# Mutating a helical minibinder against a phage DUF3127 protein

Target, a DUF3127 domain-containing protein from an uncultured Caudovirales phage: MNIEIKGQIVGINETEVKSEKFSKREFKVTTLDQYPNTYKIQVTNEKCPLLDKFKVGDEVNVHCNLNGRDWTNPTTQIVSNFISLDCWRIEQVTNEVKVENTILEDSKDLPF

Starting binder, 73 residues: SEEEELARQIRDLIEALEEILRENPDADIRELIRRSIRAVRSMGFSLADLERARQYLLDAFRIIDFIEEERQQ

A model of the two together, with the target as the first chain:
């Protein structure tokens, strides 16, 4: 399920290499509303360097997949649920009007 | 294509899980890996199937981290 999270970066971890073919990098974003939430988000593999151009304090719009999977402990039969936010795009937010809505283009060309 | 790129990413994730399977003696982690790979290989090969497979494998790594954390307590 695709979602967008807009907020301020409050933490960026180093890349964690889990095996030869898998690495991940976690970061945290806190929303800028009246009652903020903080989300832990990850990038994987070739996307880990995307975070090199961001820093704590940057206001960003993060494009994520929201994933979830149950796992049943085979010994206890207790079911655990694992939810994750897998980021595929990060954009710097500059103090401008929202541009995600589907407004049709009003200008065709630019010039010079 | 996008399907070819997803297939490559899935192959990389499977190889990563197979590396863990070779090195980790934990029975729950080993069974999780075997089940996850089997499940993905039984999915189809449409774009939606490949996206689902990739997400399923990513979640397997989170479950492995959970099991390892529980064993350290």
């Amino acid at each position: 399920m695709n979602i967008e999270i807009k907020g301020q970066i409050v933490g960026i971890n180093e890349t964690e290499v889990k095996s030869e073919k898998f690495s991940k990098r976690e970061f945290k974003v806190t929303t800028l509303d009246q009652y903020p939430n903080t989300y832990k988000i990850q990038v994987t593999n070739e996307k880990c360097p995307l975070l090199d151009k961001f820093k704590v304090g940057d206001e960003v719009n993060v494009h994520c997949n929201l994933n979830g999977r149950d796992w049943t402990n085979p010994t206890t039969q207790i079911v655990s649920n694992f939810i994750s936010l897998d980021c595929w795009r990060i954009e710097q937010v500059t103090n401008e009007v929202k541009v995600e809505n589907t407004i049709l283009e009003d200008s065709k060309d630019l010039p010079f | 294509s996008e399907e070819e790129e997803l297939a490559r990413q899935i192959r990389d994730l499977i190889e990563a899980l197979e590396e863990i399977l070779r090195e980790n003696p934990d029975a729950d982690i080993r069974e999780l890996i075997r089940r996850s790979i089997r499940a993905v290989r039984s999915m189809g090969f449409s774009l939606a199937d490949l996206e689902r497979a990739r997400q399923y494998l990513l979640d397997a790594f989170r479950i492995i981290d959970f099991i390892e954390e529980e064993r350290q307590q």

The site lay mostly on the target's strands. The binder's first helix met the region around target Lys21, Phe22 and Glu46, its second reached target Arg69 and Pro74, and its third ran from target Phe22 across Asn67, Arg69, Trp71 and Phe82. Each design was made from, and compared with, the best so far, called the incumbent. All structures and binding effects here were computed, not measured.

## Leu32Phe + Phe66Met

In the binder's second helix, Leu32 grazed target Arg69 and Trp71; in the third, Phe66 rested on target Trp71 and Phe82. The design ranked far worse. Phe32 packed against both its neighbours, but Met66 retained only Phe82. Losing an aromatic partner for Trp71 may have outweighed the added packing.

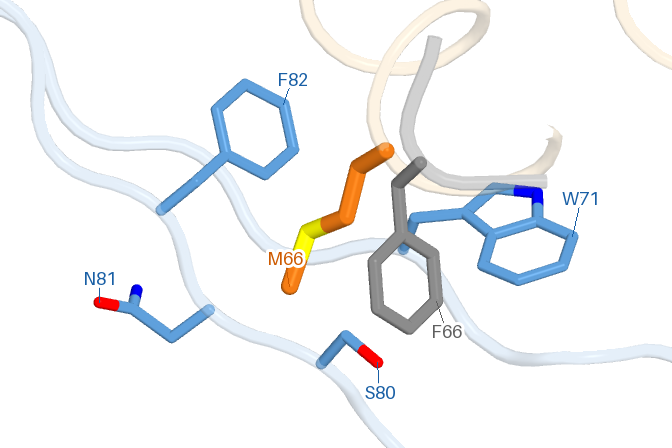
Phe66Met near target Trp71 and Phe82, with the old side chain gray, the new one orange and target residues blue. In every panel, a dashed line is a polar contact in that particular model; the text follows the consensus of the predictions, so the two can differ.

## Ala16His + Ile63Leu

Ala16, in the first helix, lay against target Lys21 and Phe22, and Ile63, in the third, against target Arg69, Trp71 and Phe82. The predicted effect was strongly negative. No reliable binding pose emerged, so contacts could not explain the result.

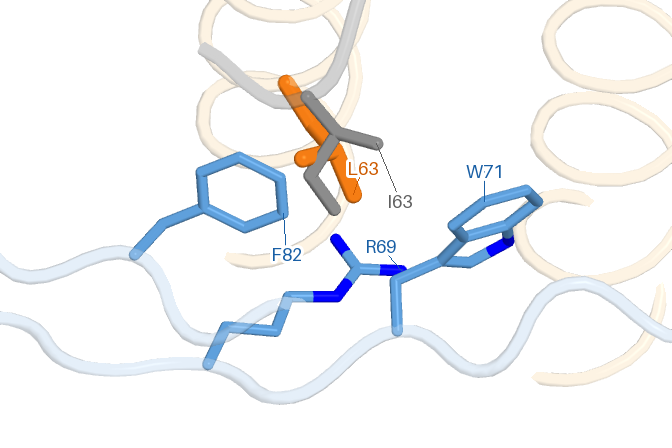
Ile63Leu with target Arg69, Trp71 and Phe82.

## Gln55Gly

Gln55, in the third helix, packed against target Asn67 and hydrogen-bonded to it. The mutation was expected to help, and this design became the incumbent. Gly55 scarcely reached Asn67, but binder Leu58 gained packing on target Asp86, and binder Asp59 a hydrogen bond to the backbone of target Gly68. Removing the side chain probably let the helix settle closer.

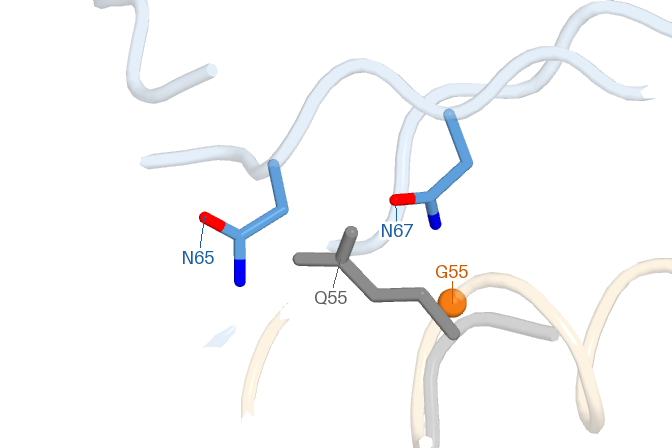
Gln55Gly with target Asn65 and Asn67.

## Gly55Thr + Ile63Val

Gly55 only brushed target Asn67, while Ile63 contacted target Arg69, Trp71 and Phe82. Together the mutations ranked far worse. Thr55 restored packing and hydrogen bonding to Asn67, and the shorter Val63 lost Arg69. Renewed bulk at 55, thinner packing at 63, or both could have been responsible.

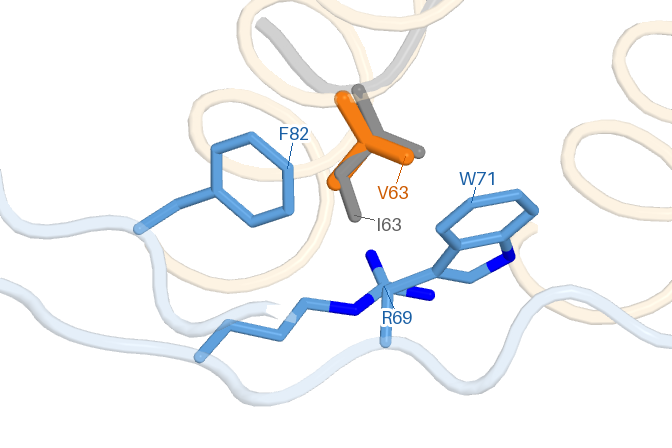
Ile63Val with target Arg69, Trp71 and Phe82.

## Leu13Tyr + Pro25Asp

Leu13, in the first helix, leaned on target Phe22; Pro25, in a binder loop, had no lasting target contact. The ranking barely moved, and the incumbent stayed. Tyr13 kept Phe22 and added a hydrogen bond to target Thr44, without evident net benefit, while Asp25 found no steady partner.

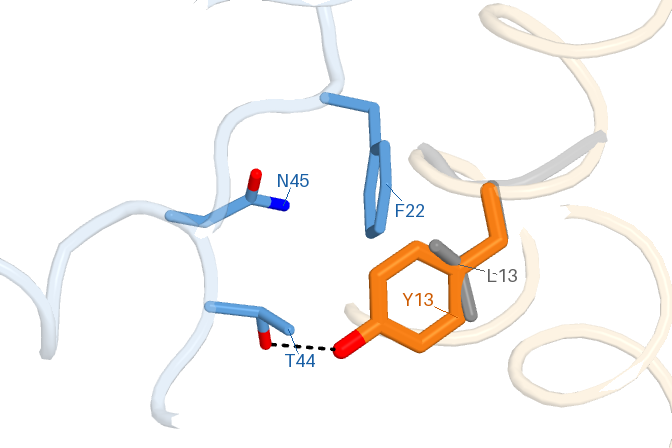
Leu13Tyr with target Phe22, Thr44 and Asn45.

## Asp12Glu + Ser36Gly

Asp12, in the first helix, formed a salt bridge with target Lys21, and Ser36, in the second, a hydrogen bond with target Arg69. The pair was expected to hurt greatly. Both interactions vanished. The longer Glu12 instead hydrogen-bonded to target Asn45 and approached target Glu46, where like charges probably repelled.

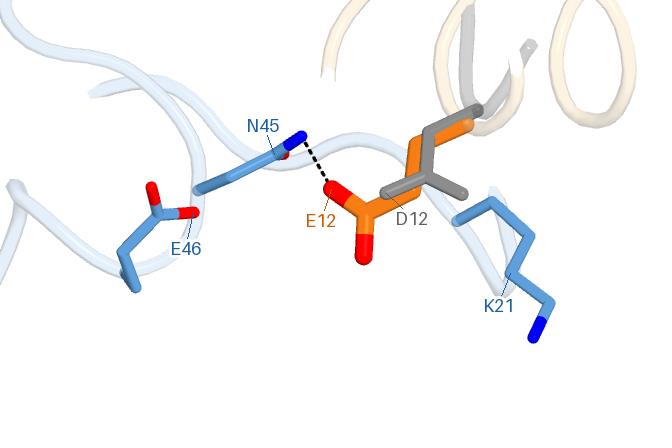
Asp12Glu with target Lys21, Asn45 and Glu46.

## Arg8His + Tyr56Glu

Arg8, in the first helix, paired with the charge of target Glu46. Tyr56, in the third, packed against target Arg69 and hydrogen-bonded to it through the backbone. This design ranked far worse, and its placement was uncertain. Losing the positive charge or the aromatic ring might have mattered.

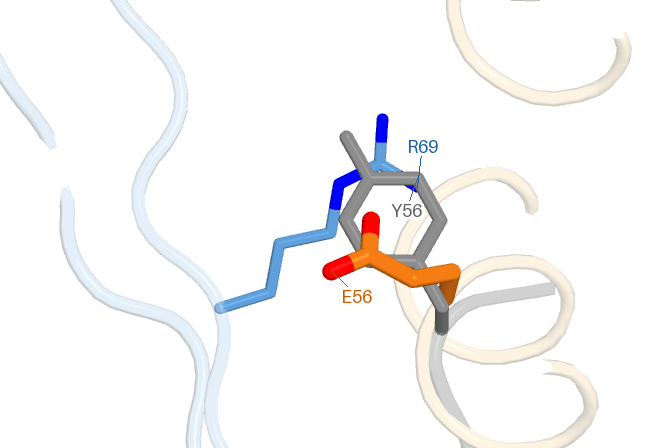
Tyr56Glu near target Arg69, with the variant overlaid on the earlier design's pose.

## Arg54Lys + Ile67Thr

In the third helix, Arg54 grazed target Asn65 and Ile67 packed against target Trp71. The predicted effect was negative. Lys54 held no steady contact and Thr67 hardly reached Trp71, although binder Asp28 gained a hydrogen bond to target Thr75. A smaller, more polar side chain plausibly covered the indole ring less well.

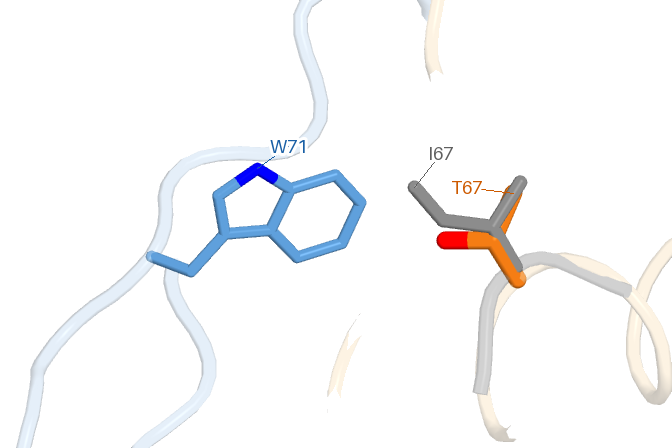
Ile67Thr with target Trp71.

## Leu13Tyr + Arg62Ile

Leu13 rested on target Phe22, while Arg62, in the third helix, hydrogen-bonded to target Gln42 and packed against target Ser84. The combination ranked better and became the incumbent. Tyr13 again bonded to target Thr44; Ile62 only skimmed target Lys24, Gln42, Phe82 and Ser84. The earlier neutral result with Tyr13 pointed tentatively to position 62, where removing a long cation near Lys24 may have helped, but neither mutation was tested alone.

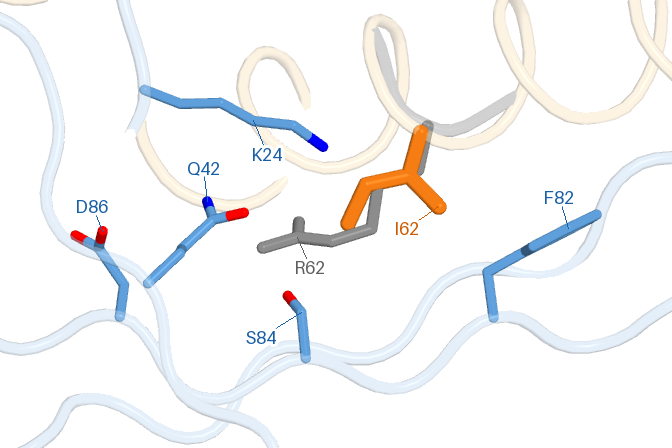
Arg62Ile with target Lys24, Gln42, Phe82 and Ser84.

## Gln9Glu

Gln9, in the first helix, lightly touched target Glu46 and Lys47. The predicted effect was essentially neutral, and the mutation was not kept. Glu9 formed a salt bridge with Lys47 but sat near Glu46, so attraction and repulsion may have cancelled.

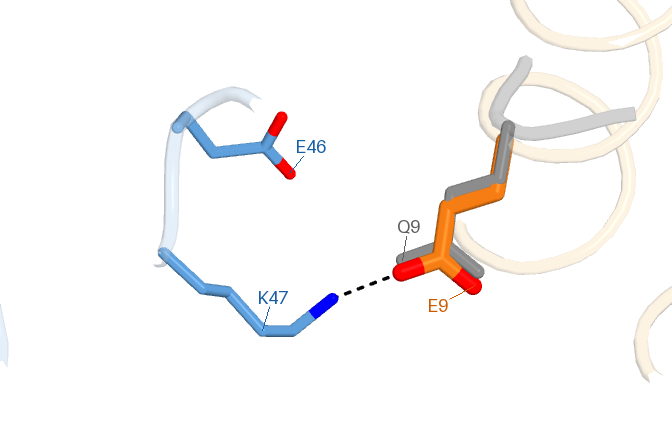
Gln9Glu with target Glu46 and Lys47.

## Ala16Asn

Ala16 sat against target Lys21 and Phe22. This single mutation was expected to hurt severely. Asn16 lost Phe22, and neighbouring contacts went too: the salt bridge from binder Asp12 to Lys21, and the packing of binder Glu15 on Lys21 and binder Glu19 on target Ser19. The larger, polar side chain apparently disturbed a close fit.

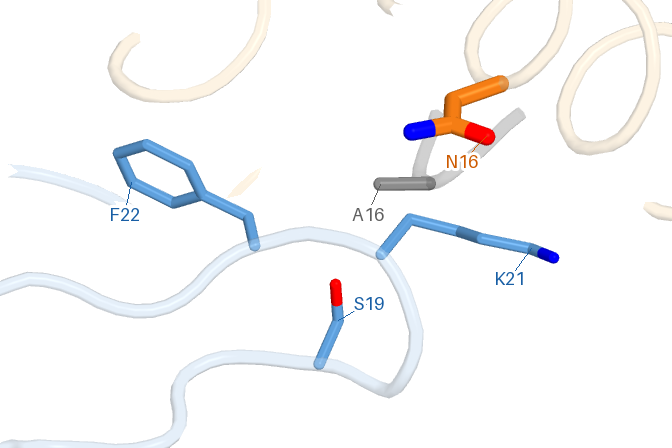
Ala16Asn with target Ser19, Lys21 and Phe22.

## Glu15Arg + Phe61Leu

Glu15, in the first helix, made a salt bridge with target Lys21, and Phe61, in the third, packed against target Phe22. The design ranked worse. Leu61 still touched Phe22, but Arg15 set a positive charge beside Lys21, a likely penalty. Binder Asp12 also lost its bridge to that lysine, and binder Phe66 its contact with target Trp71.

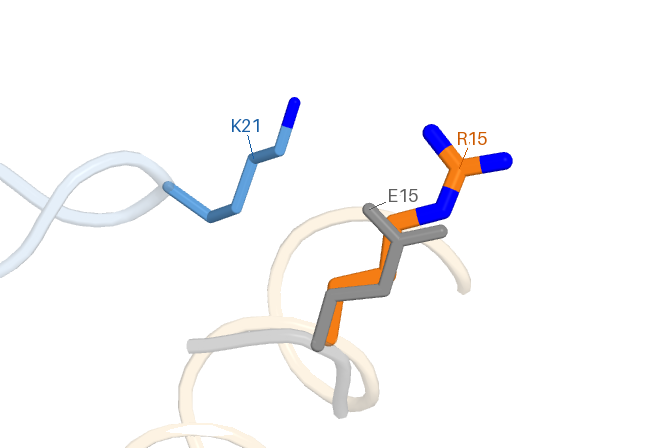
Glu15Arg with target Lys21.

## Glu31Leu + Asp59Ile

Glu31, in the second helix, had no stable target partner. Asp59, in the third, packed against target Arg69 and hydrogen-bonded to target Ser84 and the Gly68 backbone. The predicted effect was positive, giving a new incumbent. Leu31 reached target Pro74, Ile59 packed across target Asn67, Gly68, Arg69 and Phe82, and binder Arg54 gained a hydrogen bond to target Asn65. Nonpolar packing may have repaid the lost hydrogen bonds, though each mutation's share was unknown.

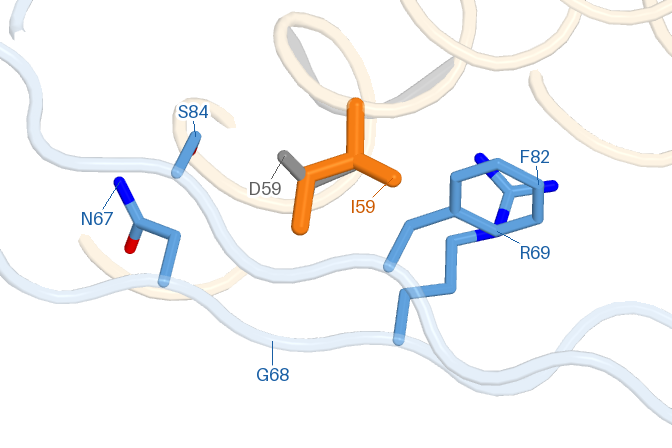
Asp59Ile with target Asn67, Gly68, Arg69, Phe82 and Ser84.

## Leu32Trp + Arg54Ser

Leu32 made glancing contact with target Arg69 and Trp71, and Arg54 hydrogen-bonded to target Asn65. These mutations were expected to hurt. Trp32 packed against both its neighbours, but Ser54 lost Asn65, binder Leu31 left target Pro74, and binder Ile63 left Arg69. Despite some new contacts elsewhere, the large ring may have displaced useful packing.

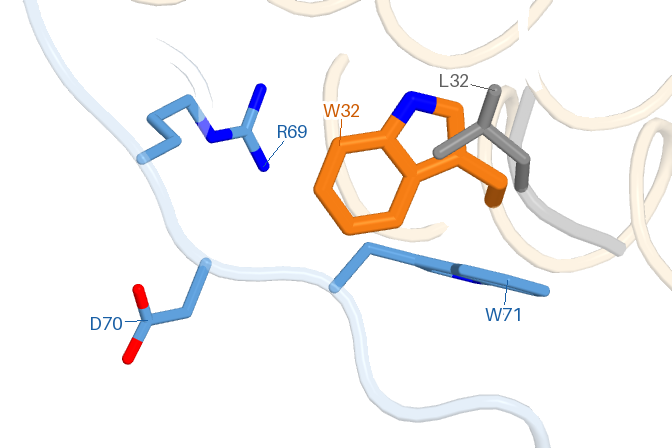
Leu32Trp with target Arg69, Asp70 and Trp71.

## Tyr13Phe + Phe66Leu

Tyr13 contacted target Phe22 and hydrogen-bonded to target Thr44, while Phe66 lay on target Trp71 and Phe82. The resulting design ranked far worse and could not be placed with confidence. Earlier incumbents had managed without the Tyr13 hydroxyl, which made loss of the ring at 66 the likelier, though unproven, cause.

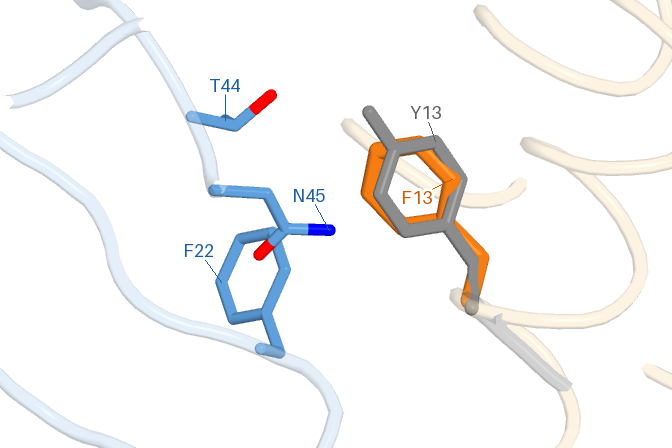
Tyr13Phe near target Phe22, Thr44 and Asn45, with the variant overlaid on the earlier design's pose.

## Ile62Ser

Ile62 loosely bordered target Lys24, Gln42, Phe82 and Ser84. Predicted binding was about unchanged, so isoleucine stayed. Ser62 merely brushed Phe82, suggesting that any earlier benefit here came from removing arginine more than from isoleucine's packing.

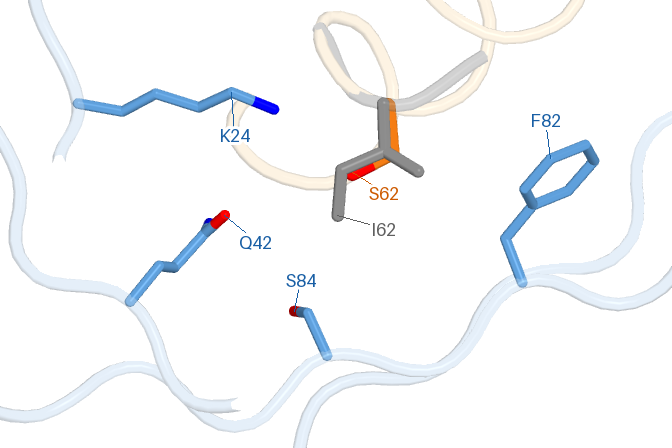
Ile62Ser with target Lys24, Gln42, Phe82 and Ser84.

## Asp12Glu + Ala60Tyr

Asp12 packed against target Lys21 and paired with its charge; Ala60, in the third helix, grazed target Arg69. The predicted effect was sharply negative. Glu12 again turned toward target Asn45 and Glu46. Tyr60 packed against and hydrogen-bonded to Arg69, but seemingly at the expense of that arginine's hydrogen bonds with binder Ser36 and the Tyr56 backbone, both of which disappeared.

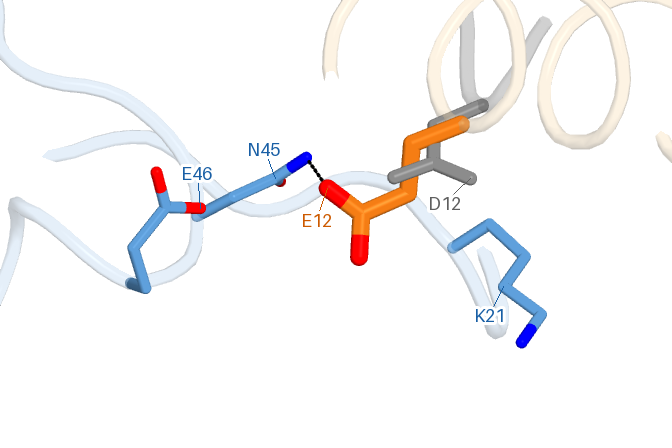
Asp12Glu with target Lys21, Asn45 and Glu46.

## Ile20Phe + Phe61Leu

Ile20, in the first helix, made no persistent target contact, whereas Phe61 rested on target Phe22. The pair ranked far worse. Phe20 found no steady partner and Leu61 kept Phe22, yet binder Ala16, Glu19 and Leu31 lost packing on target Phe22, Ser19 and Pro74, respectively. The helices may have shifted, but the contacts did not establish why.

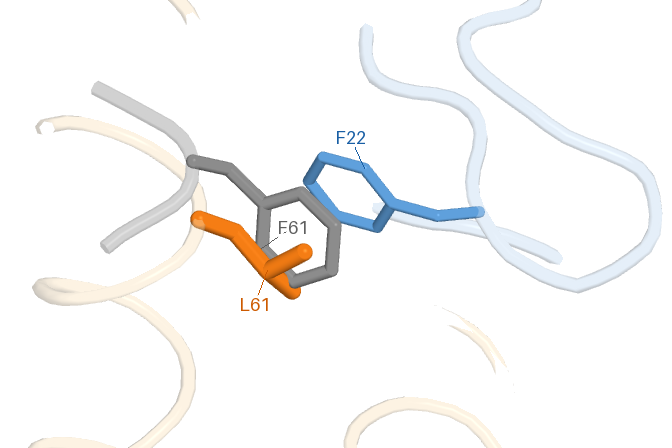
Phe61Leu with target Phe22.

## The final design and what the target favored

The best design carried Leu13Tyr + Glu31Leu + Gln55Gly + Asp59Ile + Arg62Ile. It ranked far better than the start, with a confidently predicted interface.

Final binder: SEEEELARQIRDYIEALEEILRENPDADIRLLIRRSIRAVRSMGFSLADLERARGYLLIAFIIIDFIEEERQQ

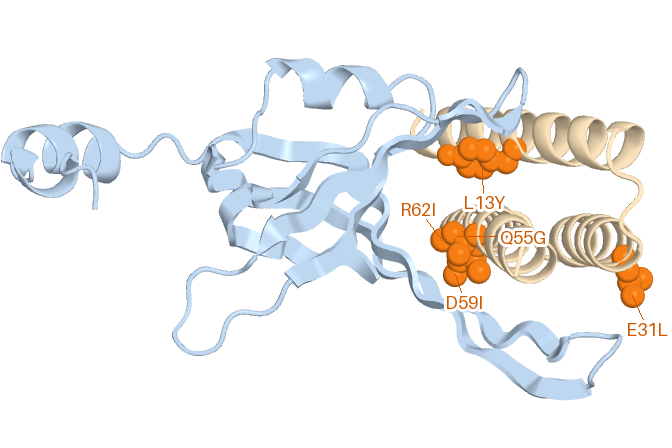
The final complex, with the target pale blue, the binder pale orange and side chains differing from the start as orange spheres.

The predictions favored nonpolar cover for two aromatic patches. Target Phe22 was met by binder Tyr13, Leu58, Phe61 and a small Ala16. The patch around target Trp71 and Phe82 was met by binder Ile59, Ile63, Phe66 and Ile67, with Leu31 on nearby target Pro74. Glycine was preferred at binder position 55, while 62 accepted isoleucine or serine.

Around these patches, the favored designs matched charges, setting binder Asp12 and Glu15 against target Lys21, Arg8 against target Glu46, and Asp65 against target Lys18 and Lys24. They also kept hydrogen bonds from binder Ser36 and the Tyr56 backbone to target Arg69, and from Arg54 to target Asn65.

The clearest thing to avoid was a larger polar residue at binder position 16. With less certainty, because the mutations came in pairs, the predictions also disfavored glutamate at 12, a positive charge at 15, large rings at 20, 32 or 60, and replacement of Phe61, Ile63, Phe66 or Ile67. An added hydrogen bond or salt bridge did not by itself ensure better predicted binding; preserving the surrounding fit appeared to matter more.